Researcher: A tyrosine sits on a strand at this site on an archaeal thioesterase, with a helix nearby, and a minibinder is designed to lie against both.

The target sequence: MPEHKSTVELQLRYGDMDTLGHVNNAVYLTYFELGRIDLLKKHDLLNNLDEINFVIARAEIDYRKAITLFSNPVLETYIGKTGNTSVSFEHVIYEKGSGDIYCEGRTVAVFLRNGKKENVPDAIRAISNGHAGAML

The starting binder: DEYDYVVVIYRYYFDDAEEGDDVPDEVADAYGSLEDAEAPPYRIEDEDGEPGWLFVAKVKYPRR

This is the structural model for those sequences.
Amino acid sequence: MPEHKSTVELQLRYGDMDTLGHVNNAVYLTYFELGRIDLLKKHDLLNNLDEINFVIARAEIDYRKAITLFSNPVLETYIGKTGNTSVSFEHVIYEKGSGDIYCEGRTVAVFLRNGKKENVPDAIRAISNGHAGAML
Amino acid sequence: DEYDYVVVIYRYYFDDAEEGDDVPDEVADAYGSLEDAEAPPYRIEDEDGEPGWLFVAKVKYPRR
């Protein structure tokens, strides 16, 4: 069964690092993108491009500890809140093994059709309903 | 579209950001790398009282 949460081991590159030897802050947003893509791929939704069209409108990033080339970061991504036309993707990056948190993030996706806000597709709601529906 | 950029809230929580009013190098570098950062970083605390810094910027971001 597809999981309601994506887990991805991140491949670090020298080009990801700033002059302090830490992953550049802008690169974290691209890591979050990888998590969203992986989540949708595991639910077989990447092939449904005509019905899955969103943009990221807002993000929040809480940096706890710097990621370096010696880190073994794992990214987890899941859907938190679902609104009428938006969903919040929740992200956590932590060290493999120890579980030490590098950062927590939230990216808010707004669904569009022809440039206008559109209701969150049922296929997307089904991902979060599986997560929240276990509580009913 | 009207979503050409993303508003991003950055919060940095470092255990070494305790002295004076100086912005840590990591925060200053992140803030300085962004063209549309709005206000200088502010001191904040997380839920556990650990010190941190916050700033907001508009970032051009892939739409998908």

What kind of evidence do we have?

Modeller: The structures are computer models, and every effect on binding is predicted from them, with nothing measured. Initially, the binder's first strand pairs with the target strand running from A59 to that tyrosine, Y63. All substitutions are in the binder.

Researcher: Take P41L with Y61R. Loop residue P41 has no steady contact, while Y61 rests on target L29 and I56 and hydrogen-bonds to R36 and the L29 backbone. I claim this variant binds better than the start. Agree?

Modeller: Disagree; predicted binding is far worse, with no reliable pose. Arginine may suit that greasy patch poorly, especially near positive target R36, though losing the proline could also matter.

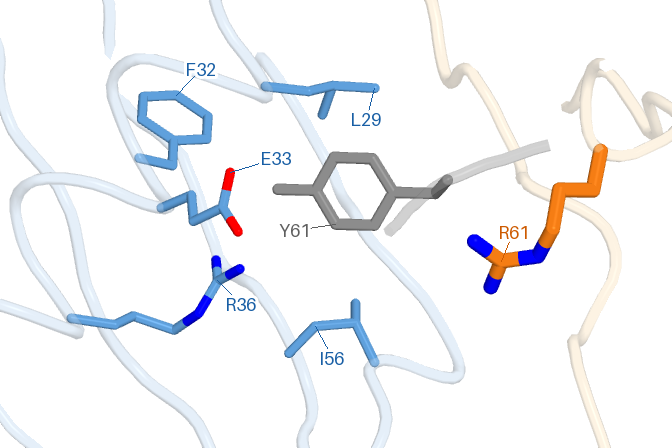
Y61R overlaid on the earlier pose near target L29, R36 and I56, with the old side chain gray, the new orange and target residues blue. Each close-up shows one of several predicted models, with close polar atoms joined by dashes; the text counts only contacts that most of the models share.

Researcher: Binder R11 forms salt bridges with target E60 and D62, and binder R63 touches target V55. Does R11Y with R63S help or harm?

Modeller: It harms predicted binding greatly, and the binder finds no convincing position. Removing a positive charge beside acidic residues is a plausible cause.

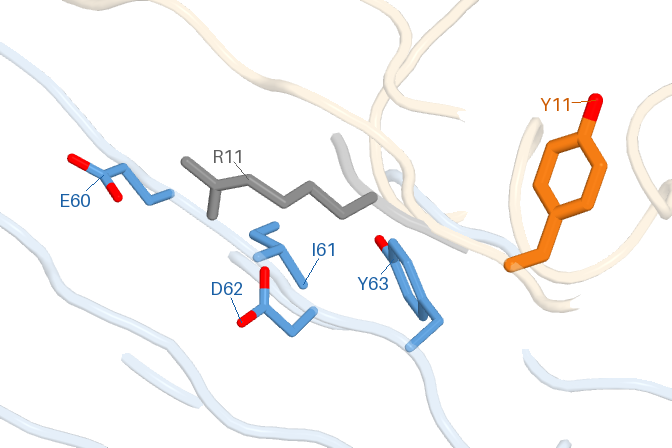
R11Y overlaid on the earlier pose beside target E60 and D62.

Researcher: In the binder's helix, A30 rests against target N25 and S33 grazes it. Do A30N and S33Y weaken or strengthen the grip?

Modeller: They weaken it in the prediction, leaving the placement uncertain. Larger side chains may crowd target N25.

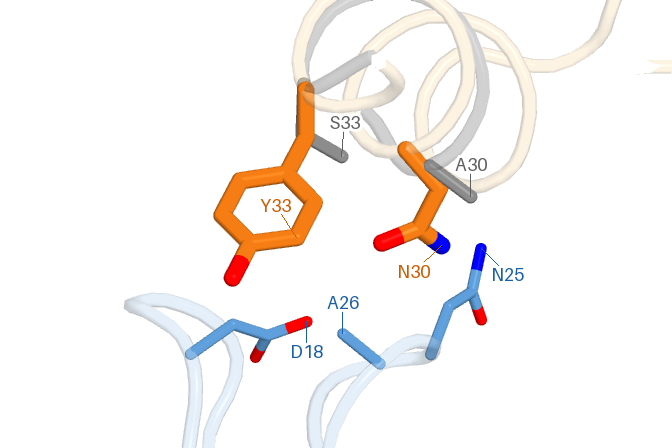
A30N and S33Y near target D18, N25 and A26.

Researcher: Consider L34D with Y61W. Loop residue L34 only brushes target N25, and Y61 lies against target L29, I56 and R36. This pair beats the start: agree or disagree?

Modeller: Agree, it is predicted to bind better and becomes the current lead. D34 hydrogen-bonds to target N25, and binder Y3 gains a hydrogen bond to target K117. W61 only skims target L29 and E33, and binder D46 loses its salt bridge to target R64. Giving N25 a polar partner may help, but neither substitution is isolated.

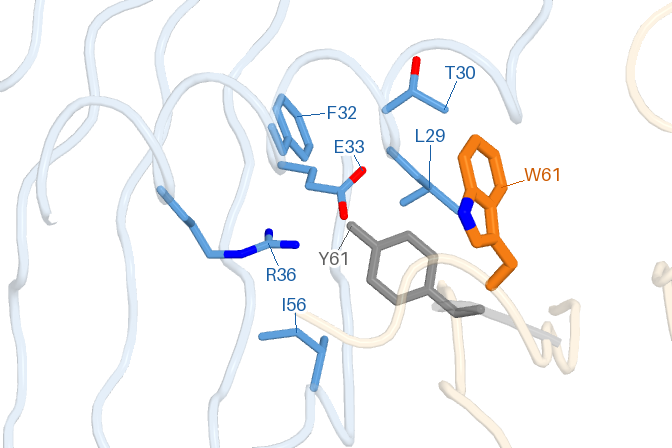
Y61W near target L29, E33, R36 and I56.

Researcher: Binder Y10 lies against target N25 and I61. Binder E26 touches target L20 and hydrogen-bonds to H22, close to the like-charged D18. Tell me plainly whether Y10F with E26A helps.

Modeller: It does severe harm to modelled binding, and no dependable pose emerges. Both substitutions remove hydrogen-bonding groups, and either loss might matter.

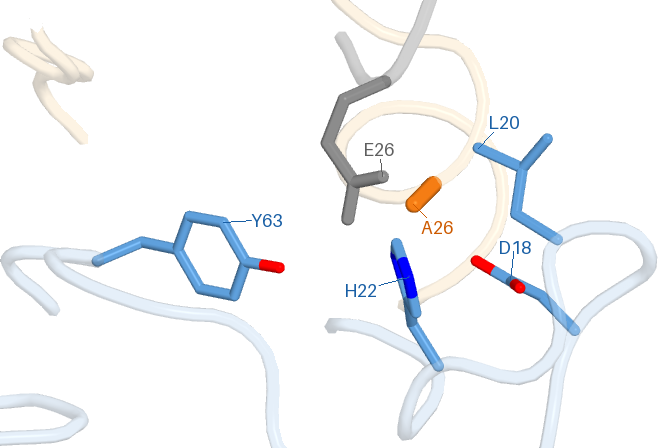
E26A overlaid on the earlier pose near target D18, L20 and H22.

Researcher: What happens to the grip with D25Y and R64F? Binder D25 grazes target L20, while the binder's terminal R64 hydrogen-bonds to target R36 through its backbone, and also to the backbone of target I52.

Modeller: The predicted grip is much weaker, with no settled arrangement. Phenylalanine's side chain cannot donate hydrogen bonds as arginine's can, which may loosen the tail.

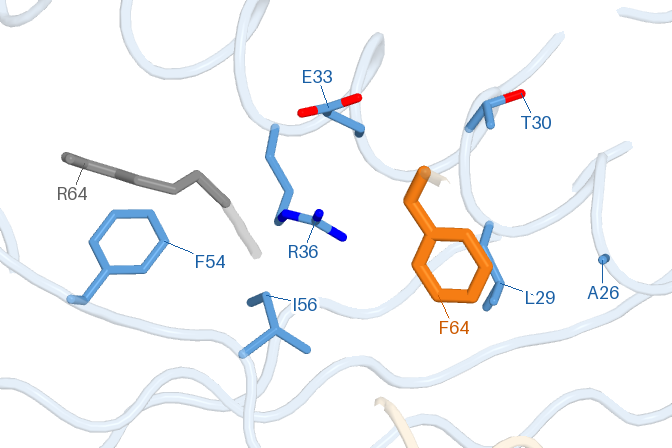
R64F overlaid on the earlier pose near target E33, R36 and F54.

Researcher: Binder V8 nestles against target L29 and A59, and E26 bonds to target H22. Suppose I say V8I with E26D improves on the current lead.

Modeller: I disagree; it is expected to bind far worse, and its position is unresolved. Isoleucine may overfill a snug space, or the shorter acid may sit badly near target D18.

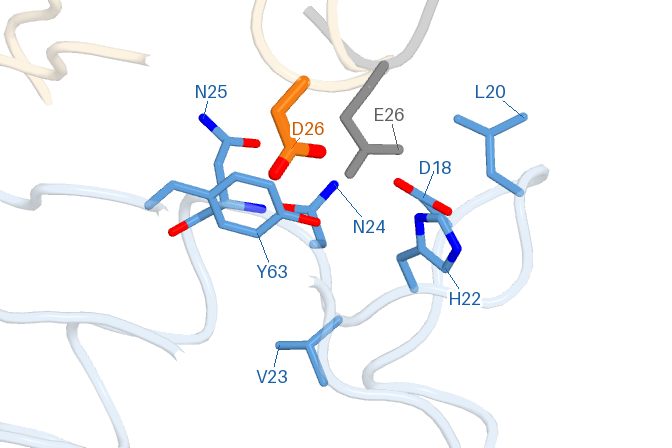
E26D overlaid on the earlier pose near target D18, L20 and H22.

Researcher: Binder D29 touches target L20 and hydrogen-bonds to T19, near acidic D18. Binder D34 bonds to target N25. Is D29Q with D34P a help or a harm?

Modeller: A harm, by prediction. Q29 keeps those contacts without the charge repulsion, but P34 has no steady partner, and binder V8 leaves target L29. The lost bond to N25 may outweigh the relief.

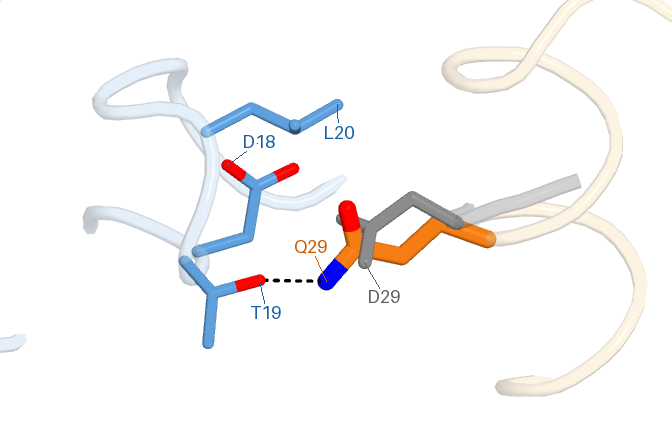
D29Q beside target D18, T19 and L20.

Researcher: Would Y10L with R63N tighten or loosen the hold? Y10 contacts target N25 and I61; binder R63 touches target V55 and pairs backbones with I56.

Modeller: Loosen it, the models suggest, and they give no trustworthy pose. Leucine offers neither a ring nor a polar group beside target N25, though R63N may share the blame.

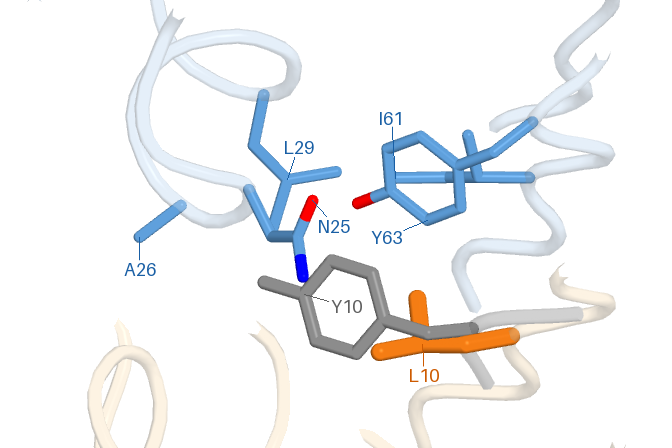
Y10L near target N25, I61 and Y63.

Researcher: On the binder's first strand, Y5 skims target I56 and A57, and V6 rests on I56 and R58. Y5W with V6I makes a better binder: agree?

Modeller: Disagree; predicted binding is about equal, so the current lead stays. W5 makes no lasting contact, and I6 lies on target I56 and A57. Packing gained elsewhere may offset losses at binder Y3 and V7.

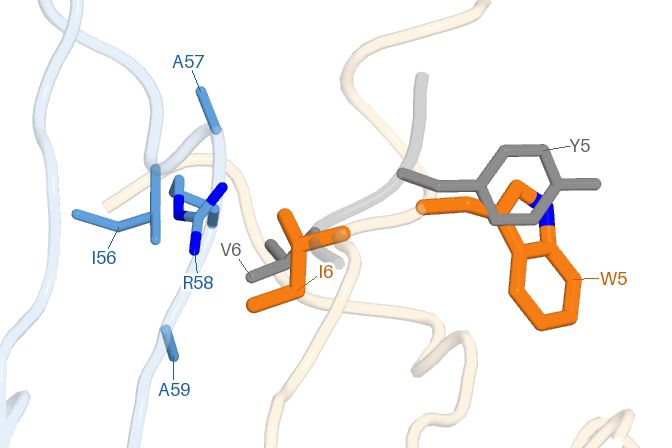
V6I and Y5W beside target I56, A57 and R58.

Researcher: Binder I9 pairs backbones with target A59 and I61 and leans on E60, while D34 bonds to target N25. Do I9D and D34Y help or harm?

Modeller: They harm predicted binding badly, and no clear pose remains. Aspartate favors strands less than isoleucine and would face negative target E60. D34Y also removes a partner for N25.

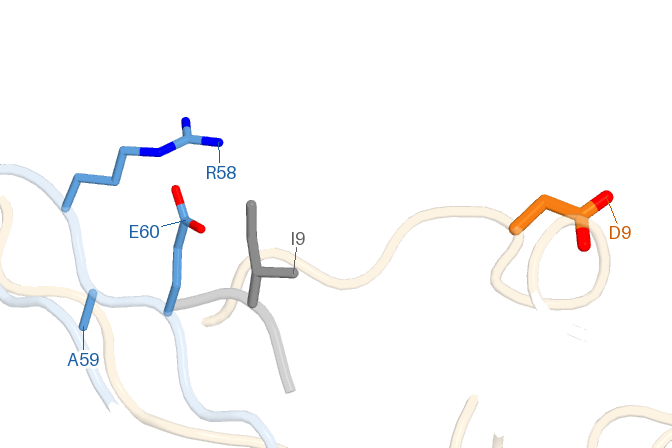
I9D overlaid on the earlier pose beside target R58, A59 and E60.

Researcher: How does Y10H with A28L affect the grip? Y10 touches target N25 and I61, and helix residue A28 has no regular target contact.

Modeller: The computed grip weakens sharply, without a credible placement. Leucine might disturb the binder's own helix packing, but this pair alone cannot separate the substitutions.

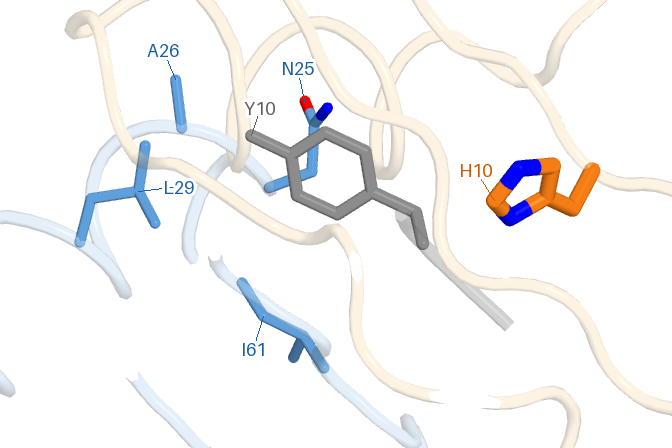
Y10H overlaid on the earlier pose near target N25, L29 and I61.

Researcher: Now pair Y10H, at that same spot, with A17L, in a loop with no steady target contact. I claim it beats the current lead.

Modeller: Agreed, it is predicted to bind better and becomes the current lead. H10 touches target N25 and Y63 and hydrogen-bonds to Y63, while L17 makes no steady contact. A compact polar ring seems to suit this spot. That points to A28L as the previous variant's problem, although L17 could contribute indirectly here.

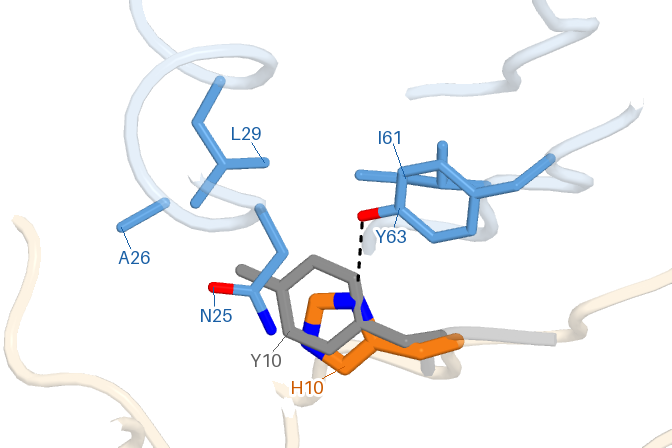
Y10H near target N25, I61 and Y63.

Researcher: Binder Y3 covers target V55, A57, V110 and L112 and bonds to K117. Binder Y13 lies on target D62 and R64. Plainly, do Y3V and Y13R help?

Modeller: They harm modelled binding. V3 loses steady contact, probably being too short. R13 keeps the backbone bond to target Y63 but puts positive charge beside target R64.

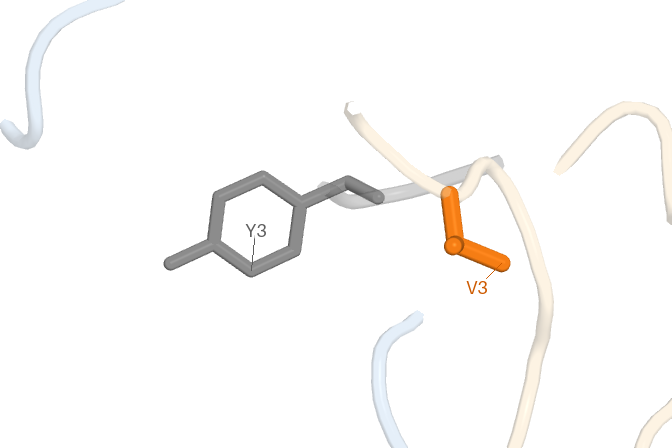
Y3V with the old binder overlaid on the new pose, and no target residue near enough to draw.

Researcher: Binder H10 contacts target N25 and Y63, and D29 contacts target T19 and L20. Is the hold stronger or weaker with H10Q and D29Y?

Modeller: Weaker, as predicted. Q10 still bonds to target Y63 but leaves N25, Y29 has no stable contact, and binder F14 loses packing. New salt bridges to target R64 apparently cannot compensate.

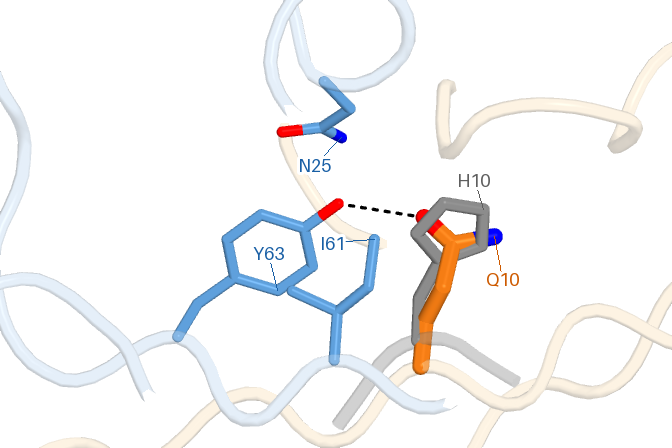
H10Q near target N25, I61 and Y63.

Researcher: Binder loop residue F14 spreads across target Y63 through A66, and strand residue D46 just reaches target R64. F14L with D46E binds better: agree or disagree?

Modeller: Disagree; the prediction is far worse, with no secure pose. Leucine may cover that stretch less well than a ring, but the cause is uncertain.

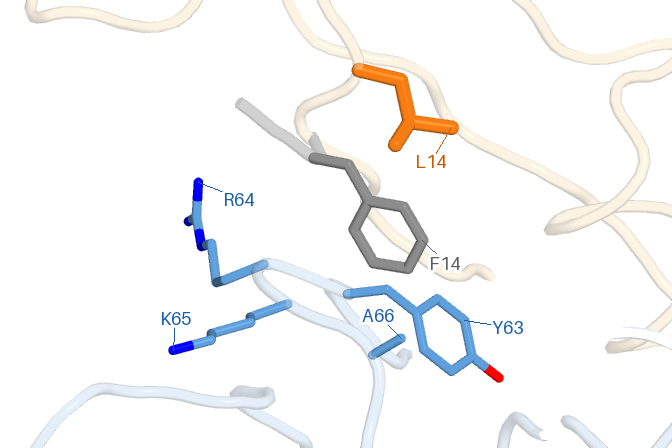
F14L overlaid on the earlier pose beside target Y63, R64, K65 and A66.

Researcher: Binder E26 bonds to target H22 near acidic D18, and strand residue G52 has no steady target contact. Does E26S with G52A help or harm?

Modeller: It helps predicted binding, and this becomes the current lead. S26 merely brushes target L20, and A52 makes no steady contact. Binder Y12 gains a hydrogen bond to target N25, and V59 and W61 gain packing on the target helix, although R11 loses its bridge to target E60 and F14 loses some packing. Serine may ease repulsion from D18, or alanine may steady the strand. The H22 bond looks dispensable, so its loss alone hardly explains the earlier E26A result.

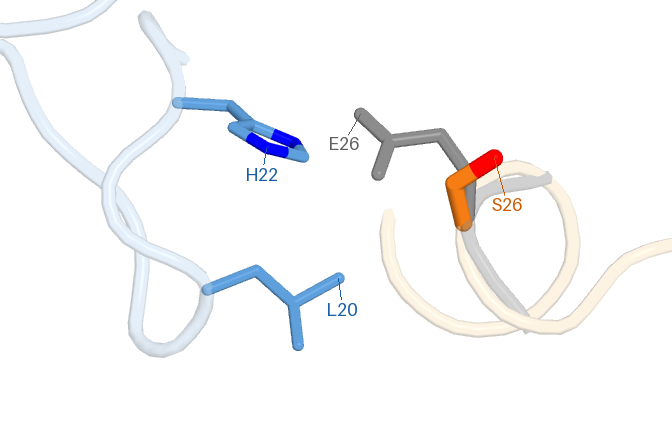
E26S near target L20 and H22.

Researcher: Binder D29 touches target L20, and W61 now lies across target L29, T30, E33 and I56. Do D29L and W61R strengthen or weaken the grip?

Modeller: They weaken the expected grip drastically, leaving no reliable pose. Both variants with arginine at 61 fare this way, suggesting that the patch prefers an aromatic ring, though each carries another substitution.

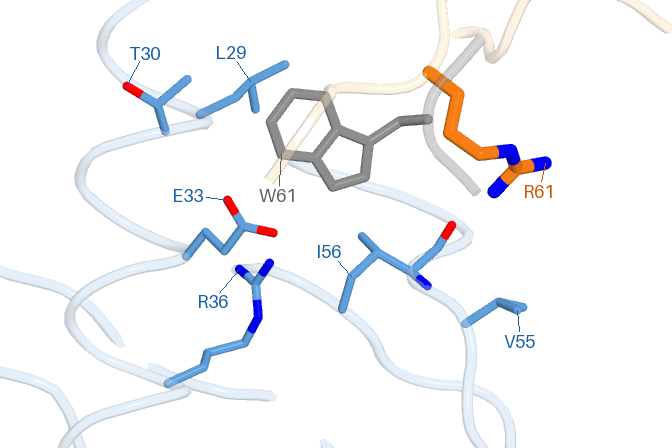
W61R overlaid on the earlier pose near target L29, T30, E33 and I56.

Researcher: Binder I9 pairs with the target strand and touches E60; Y12 rests on target Y63 and bonds to N25. I claim I9V with Y12L improves on the current lead.

Modeller: Disagree; it is predicted to bind far worse. V9 keeps the same contacts, and L12 still touches target Y63 but loses the N25 bond. That may contribute, though the contacts hardly explain so large a drop.

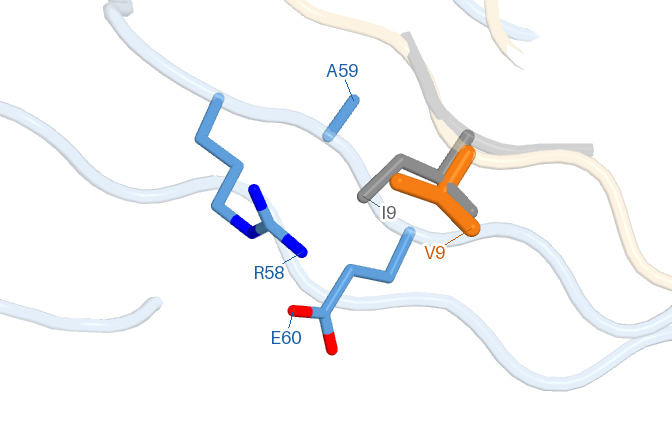
I9V beside target R58, A59 and E60.

Researcher: Which design is best overall?

Modeller: The one carrying L34D, Y61W, Y10H, A17L, E26S and G52A. It is predicted to bind far better than the start, with a confidently modelled interface.

Its sequence: DEYDYVVVIHRYYFDDLEEGDDVPDSVADAYGSDEDAEAPPYRIEDEDGEPAWLFVAKVKWPRR

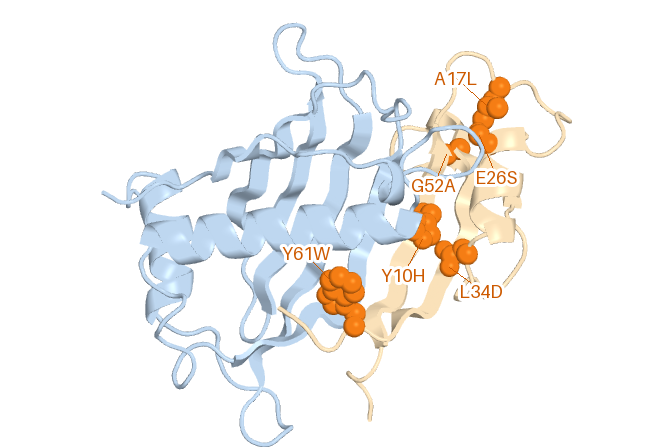
The whole final complex, target pale blue and binder pale orange, with side chains that differ from the start as orange spheres.

Researcher: What does this target want from a binder?

Modeller: The predictions favor a strand whose positions 7, 9, 11 and 13 pair backbones with target A57 through Y63. Along it, they favor compact hydrophobic side chains at 6, 8 and 9, histidine at 10 and tyrosine at 12 for target N25 and Y63, arginine at 11 for target D62, and tyrosine at 13 against target R64.

Around that strand, they favor tyrosine at 3 over target V55, V110 and L112, an aromatic ring at 61 on target L29 and I56, and small, neutral serine at 26. Binder E50 and R63 form salt bridges with target R64 and E33, respectively, while binder R64 hydrogen-bonds near the tail's end.

They disfavor arginine at 13 or 61, an acid at 9, added bulk at 28, 30 or 33, and removing polar partners of target N25. Because the substitutions come in pairs, each preference remains an inference.